The target is a conserved archaeal protein from Sulfolobaceae. The site is a largely helical surface with adjoining loops, and the binder is an antibody Fv.

Target sequence: MSGLRVERLKRRGLRFLDNAKDDLKNGYYDIAIFHVEQAVQLYTKAVIFELFGKEYTIHGIRGLLSYLTKLLEENGYKELSRRIVEFTKENRDTLLGIEEAYISSRYEDIDFGRYEAESSVQTAESLIKLLDEIVDNVKLGKA

Starting Fv: VH: QVQLVQSGAEVKKPGASVKVSCKAFGYISTKSYSHWVRQAPGQGLEWVGWISIQLGITNYAQKFQGRVTMTRDTSISTAYMELSRLRSDDTAVYYCARDKERRLAMAIWGQGTMVTVSS VL: DIQMTQSPSSVSASVGDRVTIACRASESILIAVNWYQQRPGKAPQLLIYAADDLDSGVPSRFSGSGSGTDFTLTINSLQPEDFATYYCQQDVWVPETFGGGTKLEIK

Computed backbone of the complex, before any changes:
């Protein structure tokens, strides 16, 4: 049951990312960034549950990633944790922008442009790829 | 070379409001946040909240929610913090601070504004 | 809210000593700890951000380390101007929170 639930949550997250790409293509930049936030939230939560059986209710992408790094280190995966820390440092500006899109109902008063939406989609794609690699590496260590 | 200059000291009665201004001189990224931090006499630093200069989005520490309002006027490079329903334990130095970019760290600090609340 | 616990609350040391100040977060904060110096009667000044990055113009005798929940500020070869109070602060979680401070007194 939990394996099927994880796959459904990951697929839903990827669907949000597809929606974000469509919004970007059609010039709906604010909506694109909002869908990026939803994609990252769902996918990261699914990965945390898949690897460690934990659910996390605190909002904020950096908070979710912080929790994942804690769990990875506690279970002996310090190098994988370092990869997430490096990712958050390298993408800090974009990650905060994605979080702002989630928090603010007044986002339409200050338009995000094409660059911000493109960067958000690219950062989400990179993060999902990193999360998939982490899952693969953790599962190999359980051989 | 960036400076933050705050408005002068204020003496207020309990129940009043105070509005502190913080004007920036020099260039700071439009993506920076203006933070407000207070320090009661002989005490440590206490974060009050922040406002995004670009977006106007605010977030306040829970103990100030409902009493604090942060605003900014980008045309004159000035951020404001207004604290209402003042009480004696609001007596503190109120600092404004700016990060260099989106909440990285409070790299630039104003000189502080002493707010004294006395009955 | 994330509690930031500093220790010790005060320390006395001599010029030339090595001093280490600890900061513990109640939840993991990645490397998002910043360190500030506040000299008497002055506004705080940023020393270190992102756990171990020195702010521009900060002397190399200051260093930071740590990740997750446990962080340290180290002053190598203490100087008279380092007499101040030091604060850690986290910037991952809202509200942002400061440690209680460490007062460094020079013997």
């Amino acid at each position: 049951m939990s394996g099927l639930r994880v796959e459904r949550l990951k697929r839903r997250g990827l669907r949000f990312l597809d929606n974000a790409k469509d919004d970007l293509k059609n010039g709906y930049y604010d909506i694109a960034i909002f869908h990026v936030e939803q994609a990252v939230q769902l996918y990261t939560k699914a990965v945390i549950f898949e690897l460690f059986g934990k659910e996390y209710t605190i909002h904020g992408i950096r908070g979710l990633l912080s929790y994942l790094t804690k769990l990875l280190e506690e279970n002996g995966y310090k190098e994988l944790s370092r990869r997430i820390v490096e990712f958050t440092k390298e993408n800090r500006d974009t990650l905060l922008g994605i979080e702002e899109a989630y928090i603010s109902s007044r986002y339409e008063d200050i338009d995000f442009g094409r660059y911000e939406a493109e960067s958000s989609v690219q950062t989400a794609e990179s993060l999902i790829k990193l999360l998939d690699e982490i899952v693969d590496n953790v599962k190999l260590g359980k051989a | 070379q960036v400076q933050l200059v705050q408005s002068g000291a204020e003496v207020k009665k309990p129940g009043a409001s105070v509005k502190v201004s913080c004007k920036a001189f020099g260039y700071i990224s439009t993506k920076s946040y203006s933070h407000w931090v207070r320090q009661a006499p002989g005490q440590g630093l206490e974060w009050v909240g922040w406002i995004s200069i670009q977006l106007g989005i605010t977030n306040y520490a829970q103990k100030f929610q409902g009493r604090v309002t942060m605003t900014r006027d980008t045309s004159i490079s000035t951020a404001y913090m207004e604290l209402s329903r003042l009480r004696s334990d609001d007596t503190a130095v109120y600092y404004c601070a700016r990060d260099k970019e989106r909440r990285l760290a409070m790299a630039i600090w104003g000189q502080g504004t002493m707010v004294t609340v006395s009955s | 809210d994330i509690q930031m616990t500093q220790s010790p609350s005060s320390v006395s040391a001599s010029v030339g000593d090595r001093v280490t100040i600890a900061c513990r977060a109640s939840e993991s904060i990645l490397i998002a700890v910043n360190w500030y110096q506040q000299r008497p009667g002055k506004a705080p000044q940023l020393l270190i951000y992102a756990a171990d990055d020195l702010d521009s113009g900060v002397p190399s005798r200051f260093s930071g380390s740590g990740s997750g929940t446990d962080f340290t500020l180290t002053i190598n070869s203490l100087q008279p101007e380092d007499f101040a109070t030091y604060y850690c602060q986290q910037d991952v979680w809202v509200p942002e929170t400061f440690g209680g401070g460490t007062k460094l007194e020079i013997k």

Every structure here is predicted, and every ranking reflects a model's assessment of the interface rather than a measurement. Binder residues carry H: or L: for the heavy or light chain, target residues have no prefix, and numbering is sequential along each chain.

At the start, the light chain lies against R62, S66 and the stretch from V85 to K89. The heavy chain covers R92 through S104 and reaches the loop residue I110. Each candidate is made from, and compared with, the best version so far, which I call the working design.

H:R102N/H:L104W/L:D91E ranks far lower than the start. Originally, H:R102 in CDR-H3 forms salt bridges with D93 and E100, H:L104 rests against R92, and L:D91 in CDR-L3 pairs with R62. The model cannot place the variant reliably, so there are no new contacts to read. Lost charge, added bulk or the longer acid could each be responsible.

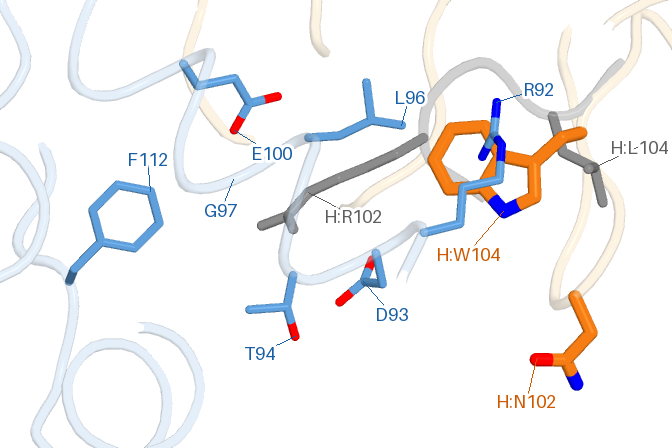
H:R102N/H:L104W laid onto the starting pose near R92, D93, L96 and E100, with old side chains gray, new ones orange and target residues blue. In every panel, a dashed line is a polar contact in that particular model; some don't hold up in repeat predictions, and the text doesn't count them.

L:E27Y/L:A32E, both in CDR-L1, ranks higher and becomes the working design. L:A32 has no stable partner, whereas the glutamate lies against R62 and R92 and forms salt bridges with both. L:Y27 also settles against K70, which the old glutamate only grazes. The gain comes even though H:R102 loses its salt bridges. An acid between arginines is the likelier explanation, but this candidate does not separate the changes.

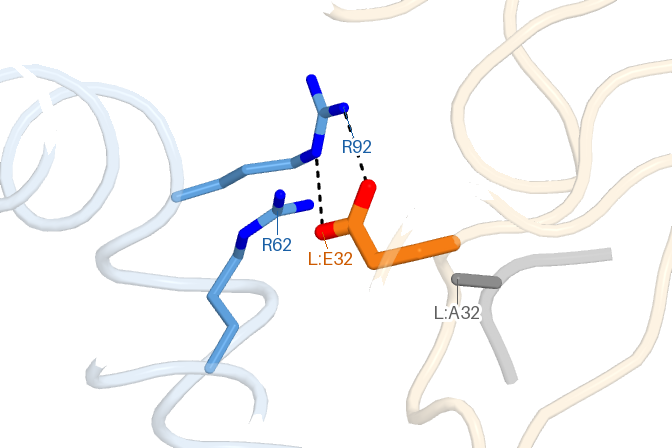
L:A32E with target residues R62 and R92.

L:W93I ranks higher again and is carried forward. This CDR-L3 tryptophan contacts Y56, G63 and S66, with a hydrogen bond to the serine, while isoleucine keeps only G63. Elsewhere, H:R102 regains E100 and L:D91 lets go of R62. A smaller side chain may sit more comfortably against the helix, though the contacts do not really explain the improvement.

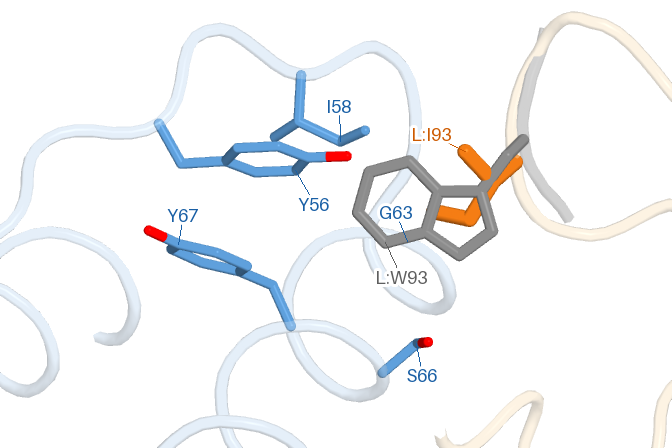
L:W93I beside Y56, I58, G63 and S66.

With H:Y33F, the ranking is about the same, so the working design keeps its tyrosine. Either ring at this CDR-H1 position only brushes I103. The hydroxyl bonds to E100 in the starting model but not in the working design, which may be why removing it costs so little.

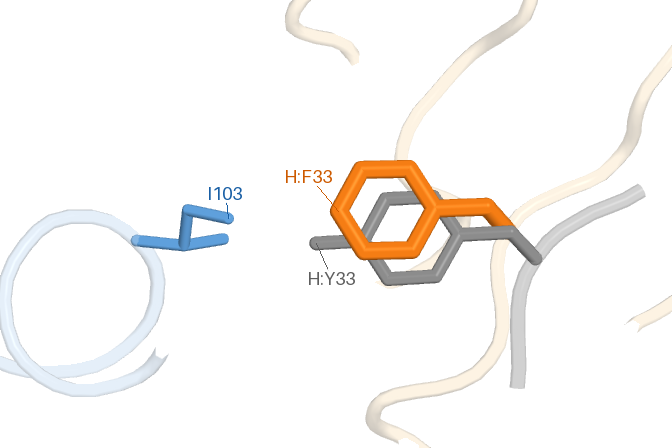
H:Y33F next to I103.

L:V92L also ranks about level and is not adopted. Valine and leucine both lean on R62 from CDR-L3, so the extra carbon appears to offer nothing new in this setting.

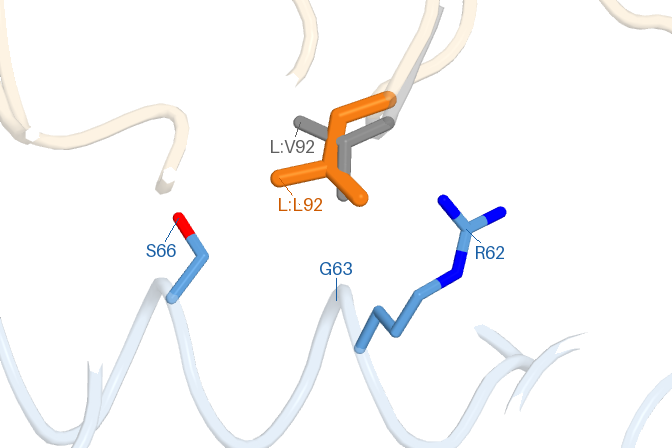
L:V92L with R62, G63 and S66.

H:K31N/L:S28Y/L:L30F ranks far lower. In the working design, H:K31 pairs with D111, L:S28 hydrogen bonds to T69 and through its backbone to S66, and L:L30 nestles among R62, S66 and T88. No trustworthy arrangement emerges for the variant. Aromatic rings could crowd this closely fitted part of CDR-L1, although the lost lysine charge may contribute too.

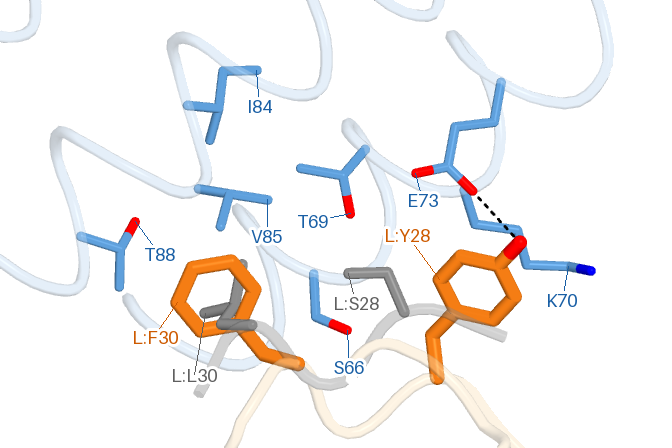
L:S28Y/L:L30F near S66, T69, K70, V85 and T88.

L:L30I, on its own, ranks lower. Isoleucine keeps S66 and T88 but trades R62 for L65 and V85. Contacts also shift further away, with H:R102 losing E100 and L:D91 regaining R62. Since the side chains match in size and are both hydrophobic, I read this as a matter of shape: branching next to the backbone probably seats the loop differently.

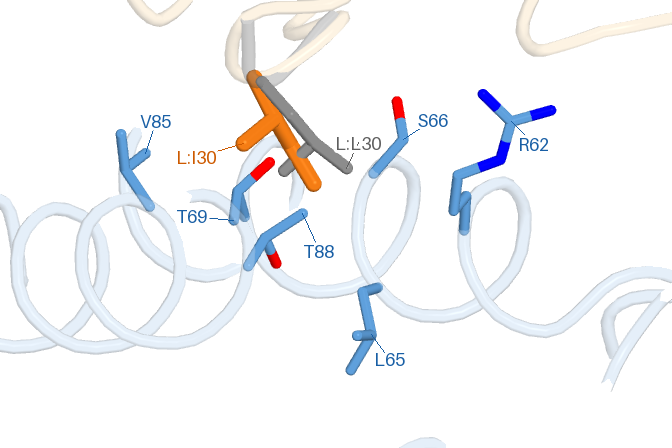
L:L30I among R62, L65, S66, V85 and T88.

H:L104G/L:Y27E/L:E32N comes out lower as well. Glycine gives up the light touch of H:L104 on R92 and L96, and L:E27 hardly reaches K70. L:N32 still hydrogen bonds to R62, but a neutral amide cannot replace the salt bridges to R62 and R92. That is the most obvious chemical loss, though a more flexible CDR-H3 could also matter.

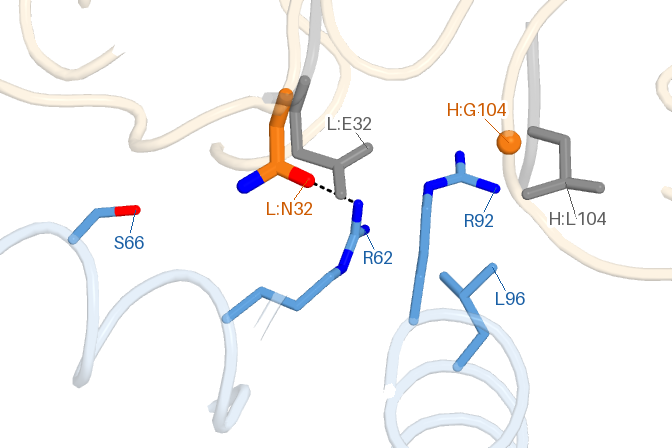
H:L104G/L:E32N with R62, S66, R92 and L96.

For H:R103Y/L:Y27N/L:L30V, the ranking is far lower, and the modelled complex is too uncertain to interpret. Beforehand, H:R103 has no lasting target contact, L:Y27 lies on K70, and L:L30 sits among R62, S66 and T88. Valine is shorter than leucine and branches like isoleucine, which makes it a reasonable suspect without clearing the others.

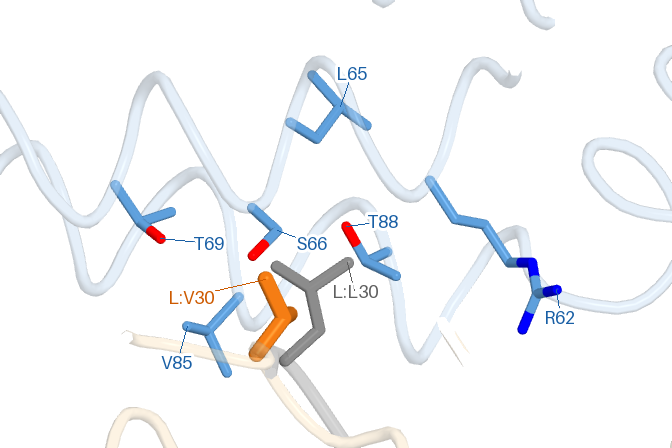
L:L30V surrounded by R62, L65, S66, T69, V85 and T88.

L:L30Q/L:D52Q ranks far lower too. L:Q30 stays in the leucine's niche and hydrogen bonds to S66 and T88, but it loses R62, and the backbone bond from L:S28 to S66 disappears. In CDR-L2, the salt bridge from L:D52 to K89 dwindles to a glancing contact. The new hydrogen bonds apparently do not repay the combined loss of hydrophobic fit and charge pairing.

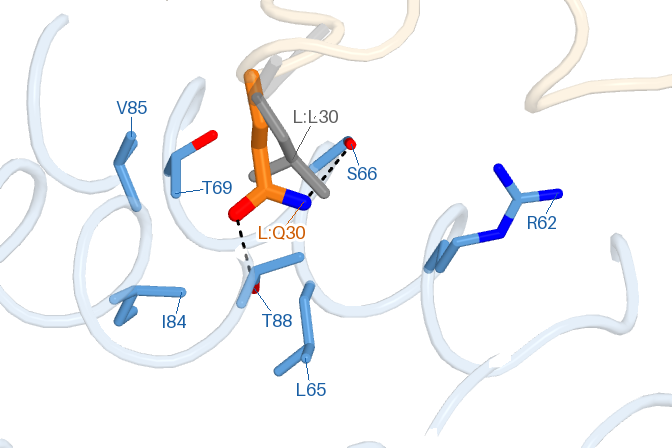
L:L30Q with R62, S66, V85 and T88.

H:Y33F/H:L104I/L:L30D ranks far lower, with no dependable placement on the target. H:Y33 and H:L104 make only marginal contacts in the working design, and H:Y33F alone is neutral. Suspicion therefore falls mainly on the aspartate, which would put a short, charged group where leucine fits against R62, S66 and T88. H:L104I is not tested separately.

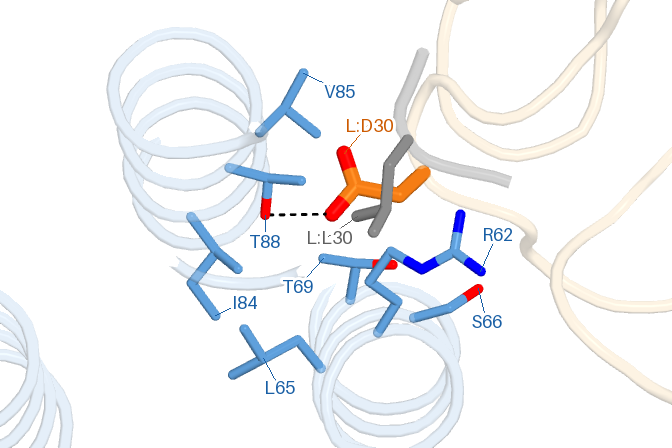
L:L30D near R62, L65, S66, V85 and T88.

H:R102H leaves the ranking essentially unchanged, and the arginine stays. It contacts L96 and forms a salt bridge with E100, whereas histidine merely skims both. A salt bridge can look important and contribute little, perhaps because pairing the charges only just compensates for taking them out of water.

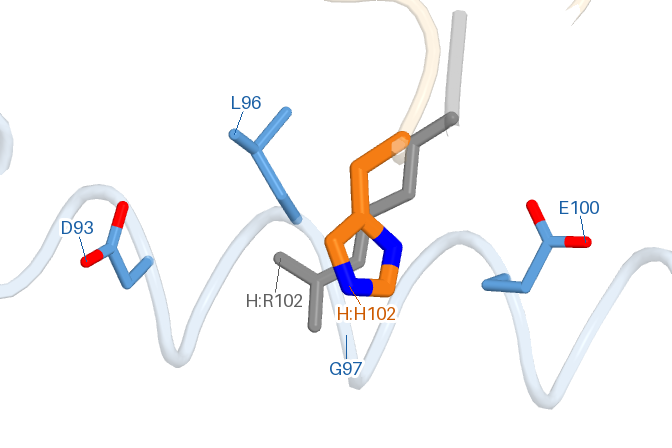
H:R102H alongside D93, L96, G97 and E100.

L:Y27E/L:V92L/L:E96Y ranks higher and becomes the working design. L:E27 gives up the K70 contact, L:L92 rests on R62 as valine does, and neither L:E96 nor L:Y96 in CDR-L3 holds a target contact. The gains are elsewhere: L:D91 makes a backbone hydrogen bond to R62 and a salt bridge with R92, and H:Q54 meets I110. Because L:V92L alone is neutral, an indirect effect of L:E96Y on the loop is plausible but unproven. The tyrosine at L:27 is evidently dispensable here, which points to L:A32E as the source of the earlier gain.

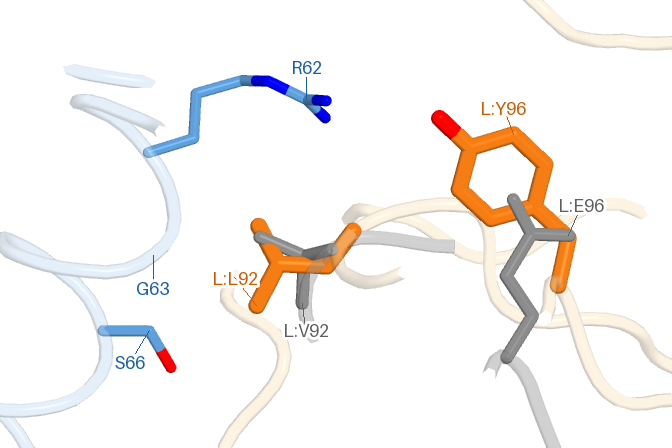
L:V92L/L:E96Y with R62, G63 and S66.

H:R102F ranks about the same and is not kept. Phenylalanine preserves the contact with E100 but cannot form the arginine's salt bridges to E100 and E116. Meanwhile H:K31 engages D111 and H:R103 pairs with D93, possibly compensating. Together with the histidine result, this suggests that H:102 does not need a positive charge.

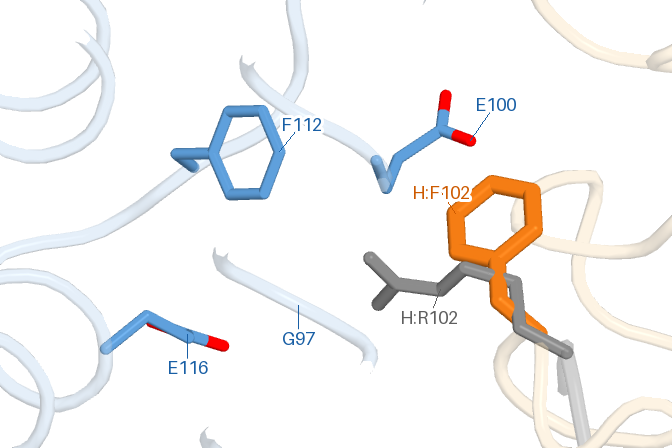
H:R102F near G97, E100, F112 and E116.

L:D91K/L:L92R/L:I93L ranks far lower, and the model finds no convincing way to dock it. In the working design, L:D91 engages R62 and R92, L:L92 lies on R62, and L:I93 only grazes Y56 and I58. Removing an acid and adding positive charges beside these arginines would be expected to cause repulsion, though no single change is isolated.

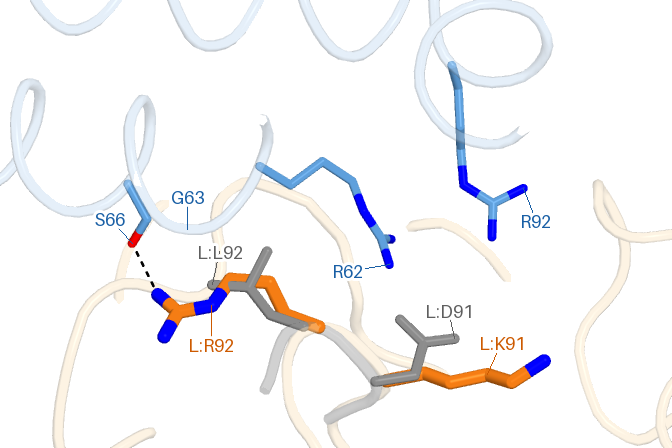
L:D91K/L:L92R with R62, G63, S66 and R92.

The best design overall is the one produced by L:Y27E/L:V92L/L:E96Y. Its net difference from the start is L:A32E/L:V92L/L:W93I/L:E96Y, with the heavy chain unchanged. It ranks far higher than the start, and its interface is predicted with confidence.

Best design: VH: QVQLVQSGAEVKKPGASVKVSCKAFGYISTKSYSHWVRQAPGQGLEWVGWISIQLGITNYAQKFQGRVTMTRDTSISTAYMELSRLRSDDTAVYYCARDKERRLAMAIWGQGTMVTVSS VL: DIQMTQSPSSVSASVGDRVTIACRASESILIEVNWYQQRPGKAPQLLIYAADDLDSGVPSRFSGSGSGTDFTLTINSLQPEDFATYYCQQDLIVPYTFGGGTKLEIK

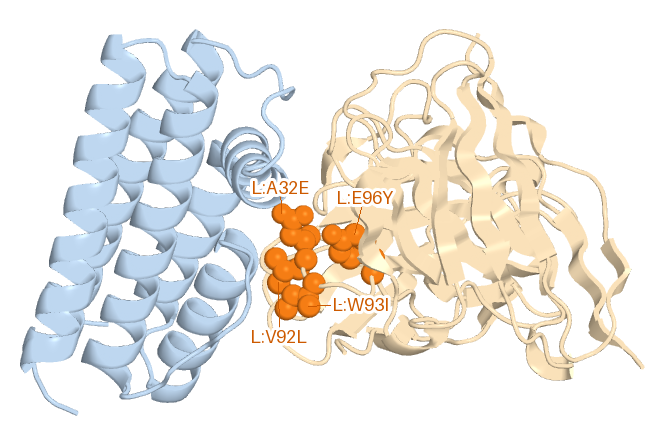
The whole complex, with the target pale blue, the binder pale orange and the side chains that differ from the start as orange spheres.

For this target, the predictions favor an acidic light-chain surface facing the basic residues: glutamate at L:32 between R62 and R92, aspartate at L:91 beside them, and aspartate at L:52 opposite K89. Support for these comes from combined changes. They also favor leucine at L:30, against R62, S66 and T88, where even isoleucine ranks lower. Nearby, the preferred pattern is a small hydrogen-bonding residue at L:28, valine or leucine at L:92, and isoleucine over tryptophan at L:93.

The heavy chain supplies hydrophobic contacts, with H:L55 and H:I57 covering I103, S104, Y107 and I110, and H:L104 on L96, although their individual importance is untested. There is room to vary H:33 and H:102, where the single changes tried are neutral. The combinations to avoid are those that neutralize the light-chain acids, bring positive charge toward R62 and R92, or put aromatic, beta-branched or polar side chains at L:30.